# Nanobody variants against a KfrB domain-containing protein

The target is a KfrB domain-containing protein from Comamonadaceae: MSDATQRAELRKAELKKLQTFASNNDLAIEMADMKTGNYQGRMGVHTDSFITQHVGGRKLVVHDKAIVGRDMQPGMDVKIDYSARRGNQAEVTKLKPIQARGITR

The starting nanobody, numbered sequentially along its chain: DVQLVESGGGLVQAGGSLRLSCAASGFTLDGSLMYWGRQAPGKGREWVSGIDGYFDITAYAKSVKGRFTISRDNAKNTLYLQMNNLKPEDTALYYCARINPAIYEFDYWGQGTQVTVSS

Here is the predicted structure of the unmutated complex.
């Protein structure tokens, strides 16, 4: 199996896991619109190739780490704008870091 | 009843090691999103490390990467944080927490265990 084919199969498996995760948590899930998408929300679970973002309540948007940055961390609140891309990279504005604060009992 | 109980803290000299434990009850760690955080006196809470039990992914804060290792033992329903090459700036109350995956926010955390790193 070629390296390109192996990478494609691994990425397909990652997306299946994300779809199952979303279904198990009653979340809608979709791929980011890489031409015109503009998203804001908390980054969530991730795989080797993808990271999710909670947008508009019960919806996850899947972002490719190669386009939004591999230094994204779950729990960050960010704005991601594909229409303002520089080369292959989406424009990312970090709103605040992951915090242990803000969780109340 | 969800409970998280940390242990394994203590006083240790710089360069030393400690292993923290977080015993979970009321839910299964297998498939859970879990985090270790810490809070130094007079400072805000800082995330330290996380483990995504569904995707089997670990992550670390830049300040601890390469020195700390998060792990779990599903049979004992226990989360661990192995801390090596400890520094005075690692002094803090360390706590484990669970993430609600539907909103990616903490919903439960423990009381914490104190780690004090001297000179």
């Amino acid at each position: 199996m070629s390296d390109a084919t192996q990478r494609a199969e691994l990425r397909k498996a990652e997306l299946k896991k994300l779809q199952t995760f979303a279904s198990n948590n009653d979340l809608a899930i979709e791929m980011a619109d890489m031409k015109t998408g503009n998203y804001q929300g908390r980054m969530g679970v991730h795989t080797d190739s993808f990271i999710t973002q909670h947008v508009g309540g019960r919806k996850l948007v899947v972002h490719d780490k190669a386009i939004v940055g591999r230094d994204m961390q779950p729990g960050m609140d960010v704005k991601i704008d594909y229409s303002a891309r520089r080369g292959n990279q989406a424009e990312v504005t970090k709103l605040k870091p992951i915090q242990a604060r803000g969780i109340t009992r | 009843d969800v409970q998280l109980v940390e242990s394994g803290g203590g006083l240790v000299q710089a360069g030393g090691s400690l292993r923290l434990s977080c015993a979970a009850s009321g839910f299964t760690l297998d498939g859970s999103l879990m985090y270790w955080g810490r809070q130094a006196p007079g400072k805000g809470r800082e995330w330290v490390s996380g483990i995504d039990g569904y995707f089997d992914i670990t992550a670390y804060a830049k300040s601890v990467k390469g020195r700390f290792t998060i792990s779990r033992d599903n049979a004992k329903n226990t989360l661990y944080l192995q801390m090596n090459n400890l520094k005075p700036e690692d002094t803090a109350l360390y706590y484990c927490a669970r993430i609600n995956p539907a909103i990616y926010e903490f919903d439960y955390w423990g009381q914490g265990t104190q780690v004090t790193v001297s000179s």

All structures and binding effects described here are computed predictions, not experimental measurements.

## 1. I57->K

Binder I57, in CDR2, rests against H46 and T47 in a target loop. Replacing it with lysine is predicted to be strongly beneficial, and the mutant is carried forward.

K57 keeps both contacts and adds a salt bridge to target D48. This probably explains the gain: lysine's hydrocarbon stem can pack much as isoleucine does, while its charged tip reaches the acid. Elsewhere, binder Y54 gains packing and a backbone hydrogen bond with target K17, and contacts with target A100 are lost.

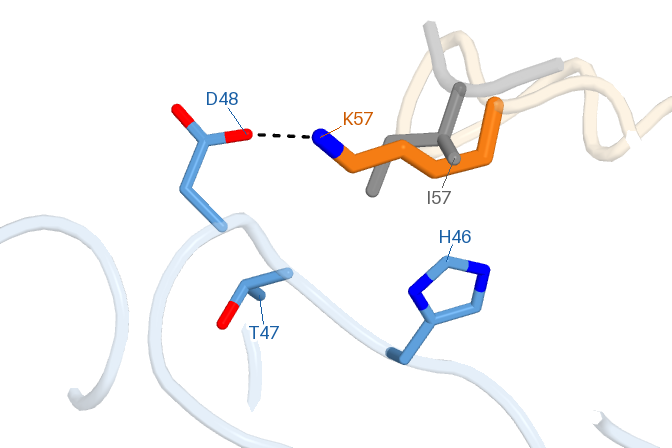
I57->K beside target H46, T47 and D48, with the old side chain gray, the new one orange and target residues blue. Dashes in these pictures mark polar contacts in a single prediction; the text follows the consensus of the predictions, so the two can differ.

## 2. Y35->H + P101->L + Y104->L

Binder Y35, in CDR1, has no consistent target contact. In CDR3, P101 lies against target helix residues F21 and N25, while Y104 contacts target R42, G44, P74 and G75 and makes a backbone hydrogen bond to R42.

This mutant is predicted to bind far worse than the best design so far. It cannot be placed reliably on the target. Losing the proline's rigidity or the tyrosine's broad ring could be responsible.

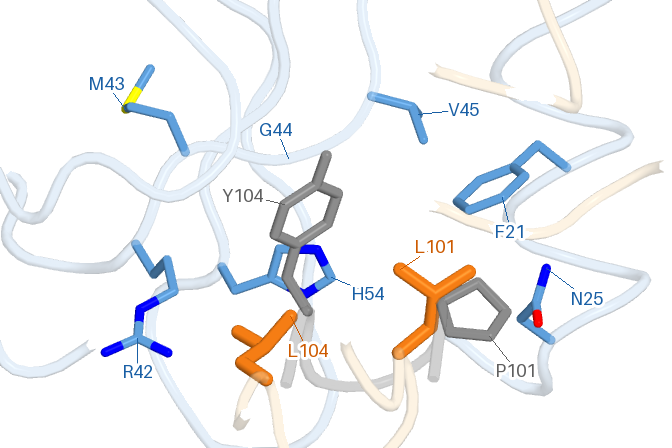
Y104->L and P101->L near target F21, N25, R42 and G44.

## 3. Y54->F + I103->T + F106->V

Binder Y54, in CDR2, touches target K17 and F21. In CDR3, I103 only grazes target R42 and H54, and F106 meets target G102 and I103. Together the replacements are predicted to be beneficial, and all three are kept.

F54 retains the old contacts, including the backbone hydrogen bond, and adds target T20. Binder T103 remains marginal, and V106 just brushes target R101. The binder shifts, and its E105 loses a salt bridge to target R42. A less polar ring may suit the target helix, but no single replacement can take the credit.

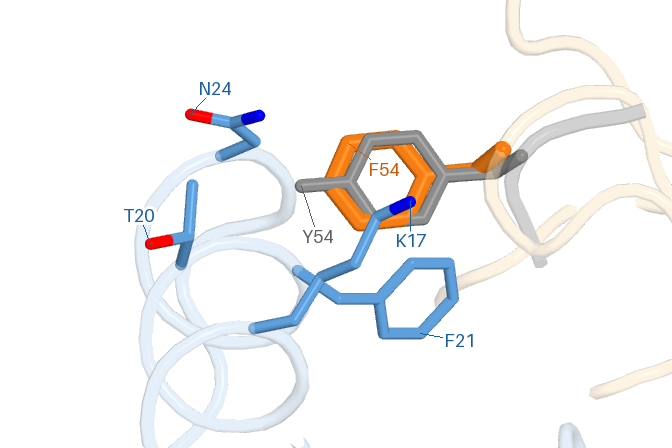
Y54->F with target K17, T20, F21 and N24.

## 4. D52->S + Y104->G

Binder D52, in CDR2, hardly reaches target V45, whereas Y104 covers the target patch of R42, G44, P74 and G75. The pair of replacements is predicted to be strongly deleterious.

S52 has no steady partner, and G104 only skims the surface. As the binder shifts, K57 loses its packing against target H46 and T47, while Y35 and W47 gain contacts elsewhere. Removal of the tyrosine ring is the likelier cause, since glycine leaves its space empty and can loosen the loop.

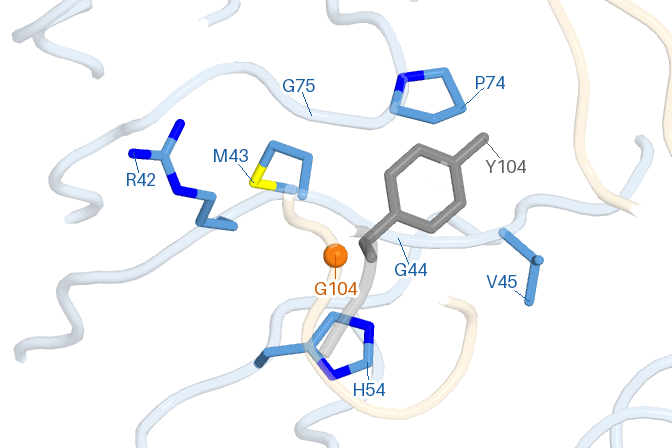
Y104->G among target R42, G44, H54, P74 and G75.

## 5. F54->S + K57->D + Y104->F

Binder F54 lies along target K17, T20 and F21, K57 pairs with target D48, and Y104 sits beside target R42. Predicted binding is much worse, and no dependable complex emerges.

Aspartate would face the like charge of target D48, and serine would give up aromatic packing. Either could account for the loss, so this mutant says little about the Y104 hydroxyl.

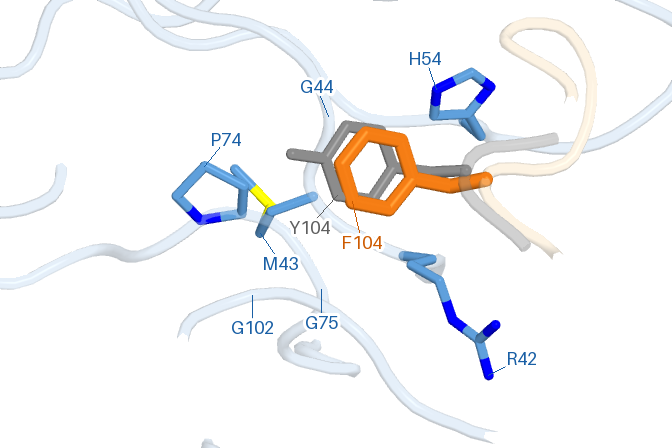
Y104->F beside target R42, G44, P74 and G75.

## 6. K57->F + T103->L + Y104->I

Binder K57 engages the target loop from H46 to D48, T103 makes only glancing contact, and Y104 spans target R42, G44, P74 and G75. This combination is predicted to be highly deleterious.

Its position on the target is uncertain. Phenylalanine cannot form a salt bridge and isoleucine lacks a flat ring, which suggests that hydrophobicity alone is no substitute for matching charge and shape.

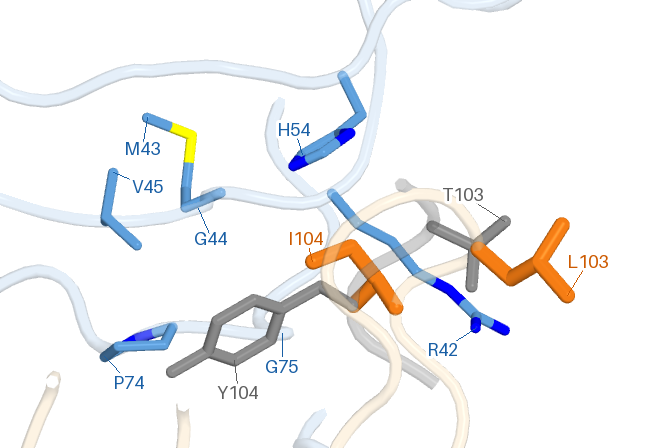
Y104->I and T103->L near target R42, H54, P74 and G75.

## 7. K57->R + E105->R

Binder K57 contacts target H46, T47 and D48, while E105, in CDR3, now scarcely touches target R42. The mutant is predicted to bind better and becomes the best design so far.

The binder shifts, and R57 keeps the packing and salt bridge while adding a hydrogen bond to target H46. Binder R105 packs against target R42. Both arginines lie near positive target residues, K65 and R42 respectively. The added hydrogen bonding and packing plausibly outweigh that repulsion, though the two contributions cannot be separated.

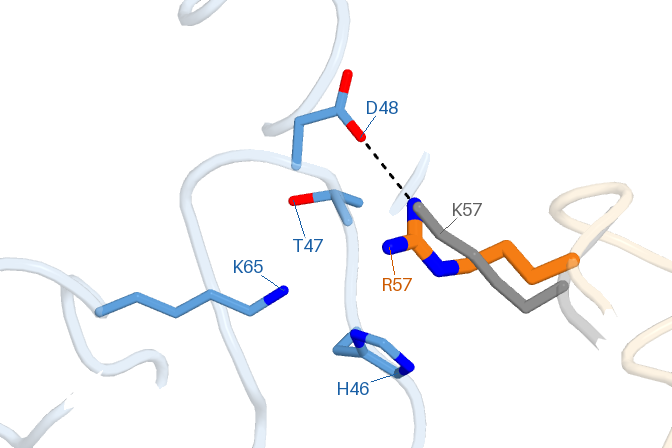
K57->R with target H46, T47, D48 and K65.

## 8. F55->P + P101->S + V106->A

Binder F55, in CDR2, nestles among target K17, L18, F21, V45 and T47. P101 meets target F21 and N25, and V106 now rests on target I103. A large deleterious effect is predicted, with no trustworthy binding geometry.

Each replacement removes nonpolar surface, and proline may also distort CDR2, so the loss could have several sources.

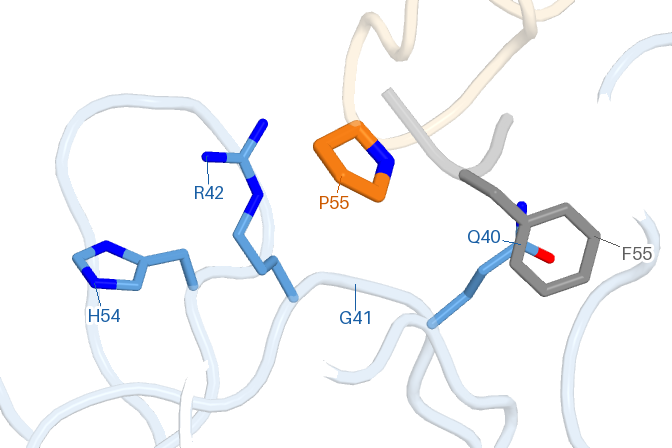
F55->P, with the old binder overlaid on the new pose, near target Q40, G41, R42 and H54.

## 9. F54->W + F55->R

These neighbouring binder phenylalanines both contact target K17 and F21, with F55 also reaching target L18, V45 and T47. The double mutant is predicted to bind far worse.

Its contacts cannot be assigned with confidence. Arginine would bring a charge into a largely nonpolar site, and tryptophan may be too bulky beside the helix.

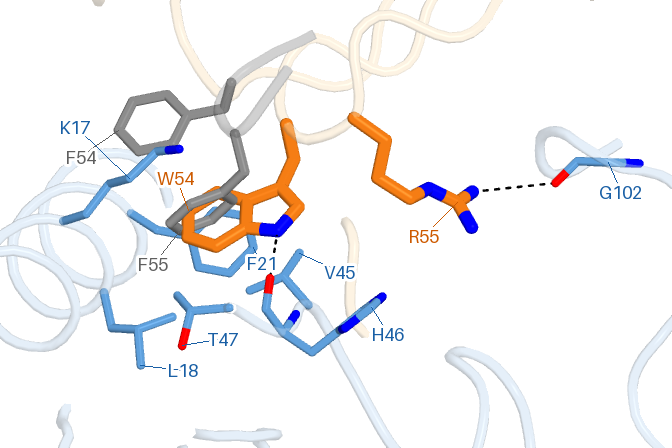
F54->W and F55->R among target K17, L18, F21, V45 and T47.

## 10. F55->V + Y104->L + R105->W

Binder F55 sits between the target helix and target V45, while binder Y104 and R105 both lean on target R42. Replacing all three is predicted to be strongly deleterious.

No reliable arrangement is found. Two well-packed rings give way to smaller aliphatic groups, and a new ring at position 105 apparently does not compensate.

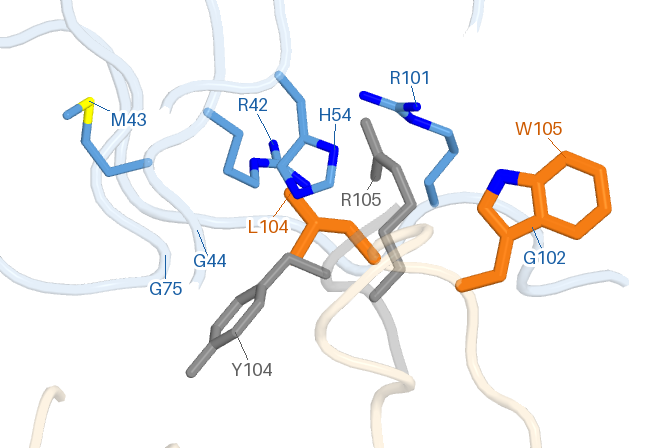
Y104->L and R105->W beside target R42, G44, H54 and G75.

## 11. A102->V

Binder A102, in CDR3, makes a backbone hydrogen bond to target H54. With valine here the design is predicted to bind worse, so alanine stays.

V102 keeps the bond and adds packing against target L27 and R58. Binder R45 and Y104 also gain contacts, with target I103 and H54 respectively. The contacts do not explain the loss, although a branched side chain might strain the loop. Touching more of the target does not guarantee a better prediction.

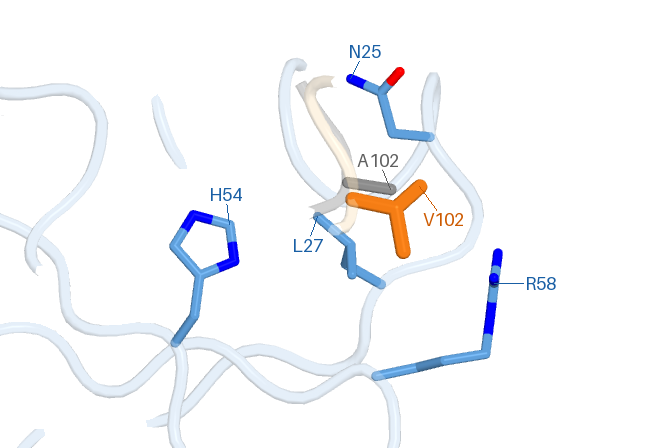
A102->V with target N25, L27, H54 and R58.

## 12. F54->W + P101->I

Binder F54 and P101 share target F21, with F54 also on target K17 and T20, and P101 on target N25. The prediction is for much worse binding, without a well-defined complex.

Both new side chains are larger, so crowding against the helix is possible. Losing proline could also change the shape of CDR3.

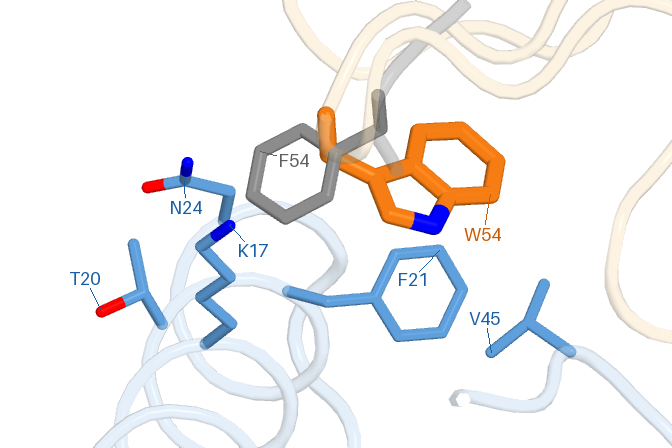
F54->W near target K17, T20, F21 and N24.

## 13. Y35->F + R57->A

Binder Y35 lightly brushes target I103, and R57 holds target H46, T47 and D48. This mutant is predicted to bind far worse than the best design so far.

F35 packs against target I103, but A57 makes no lasting contact. Losing the salt bridge, hydrogen bond and packing at position 57 is the probable cause, in keeping with mutant 1.

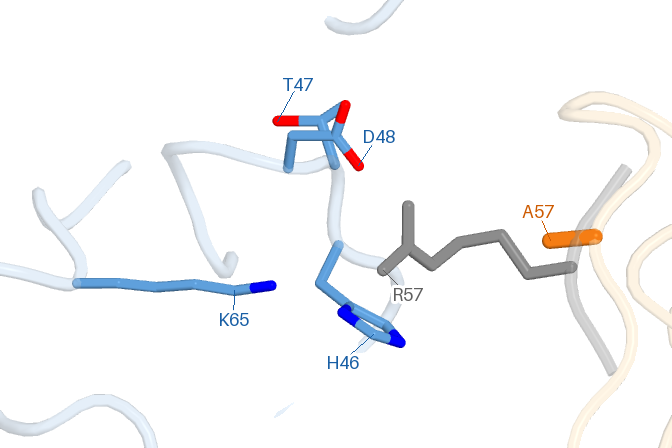
R57->A beside target H46, T47, D48 and K65.

## 14. F55->V

Here only binder F55 changes, the ring that contacts target K17, L18, F21, V45 and T47. Valine is predicted to be strongly deleterious, and the binder's placement becomes uncertain.

This isolates position 55. Valine is nonpolar but probably too short to reach both the helix and the nearby strand. That replacement alone could account for the outcome of mutant 10.

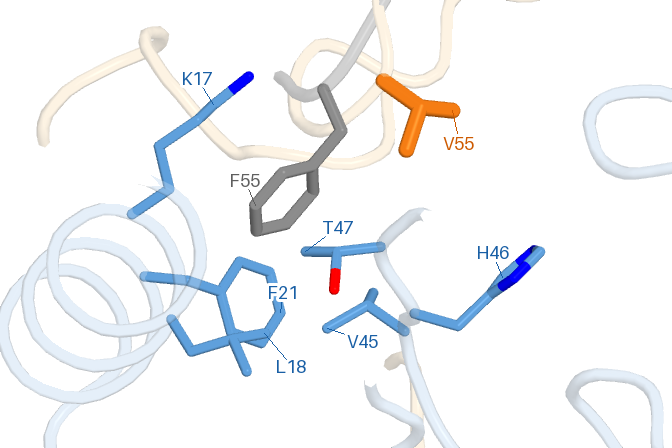
F55->V among target K17, L18, F21, V45 and T47.

## 15. F55->N

Asparagine now replaces the same binder ring beside target L18, F21 and V45. Predicted binding again falls sharply, and the complex is poorly defined.

A small polar amide seems ill suited to these neighbours. Together with valine, it suggests that the site needs a large nonpolar surface.

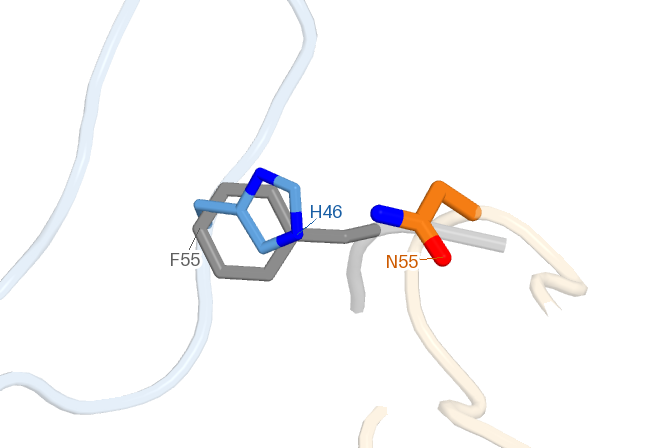
F55->N near target H46, with the old binder overlaid on the new pose.

## 16. F55->V + V106->P

Binder F55 occupies the site around target F21 and V45, and V106 touches target I103. The combined effect is predicted to be highly deleterious, with no credible placement on the target.

Since F55->V already causes a large predicted loss by itself, the effect of proline at position 106 remains unknown.

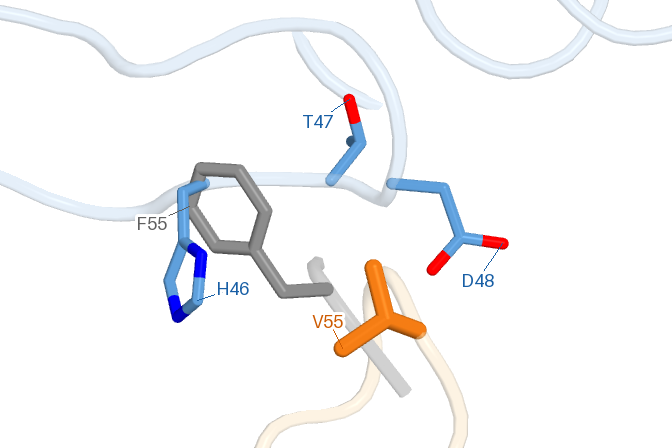
F55->V near target H46, T47 and D48, with the old binder overlaid on the new pose.

## The resulting design and what the predictions favor

The best design overall is mutant 7, which is predicted to bind far better than the start and has a confidently modelled interface. It carries Y54->F + I57->R + I103->T + E105->R + F106->V.

Its sequence: DVQLVESGGGLVQAGGSLRLSCAASGFTLDGSLMYWGRQAPGKGREWVSGIDGFFDRTAYAKSVKGRFTISRDNAKNTLYLQMNNLKPEDTALYYCARINPATYRVDYWGQGTQVTVSS

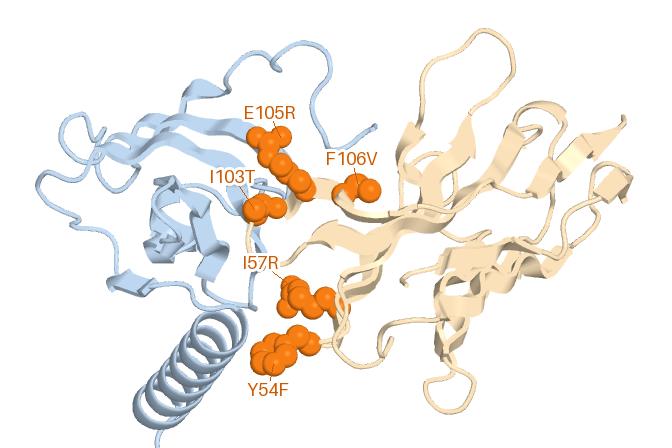
The whole final complex, with the target pale blue, the binder pale orange and side chains that differ from the start as orange spheres.

The clearest preferences lie in CDR2. The predictions favor phenylalanine at binder position 55, against target L18, F21 and V45, and a long, positive side chain at 57, lying along target H46 and T47 and pairing with D48. They also favor phenylalanine at 54, although it is tested only alongside other replacements.

In CDR3, they favor a small alanine at 102, proline at 101 against the target helix, and tyrosine at 104 across target R42, G44, P74 and G75. The last two preferences rest on combined mutants, as does the support for binder T103, R105 and V106.

The predictions argue against shrinking position 55 or making it polar, removing or reversing the charge at 57, enlarging 102 to valine, and stripping the ring from 104.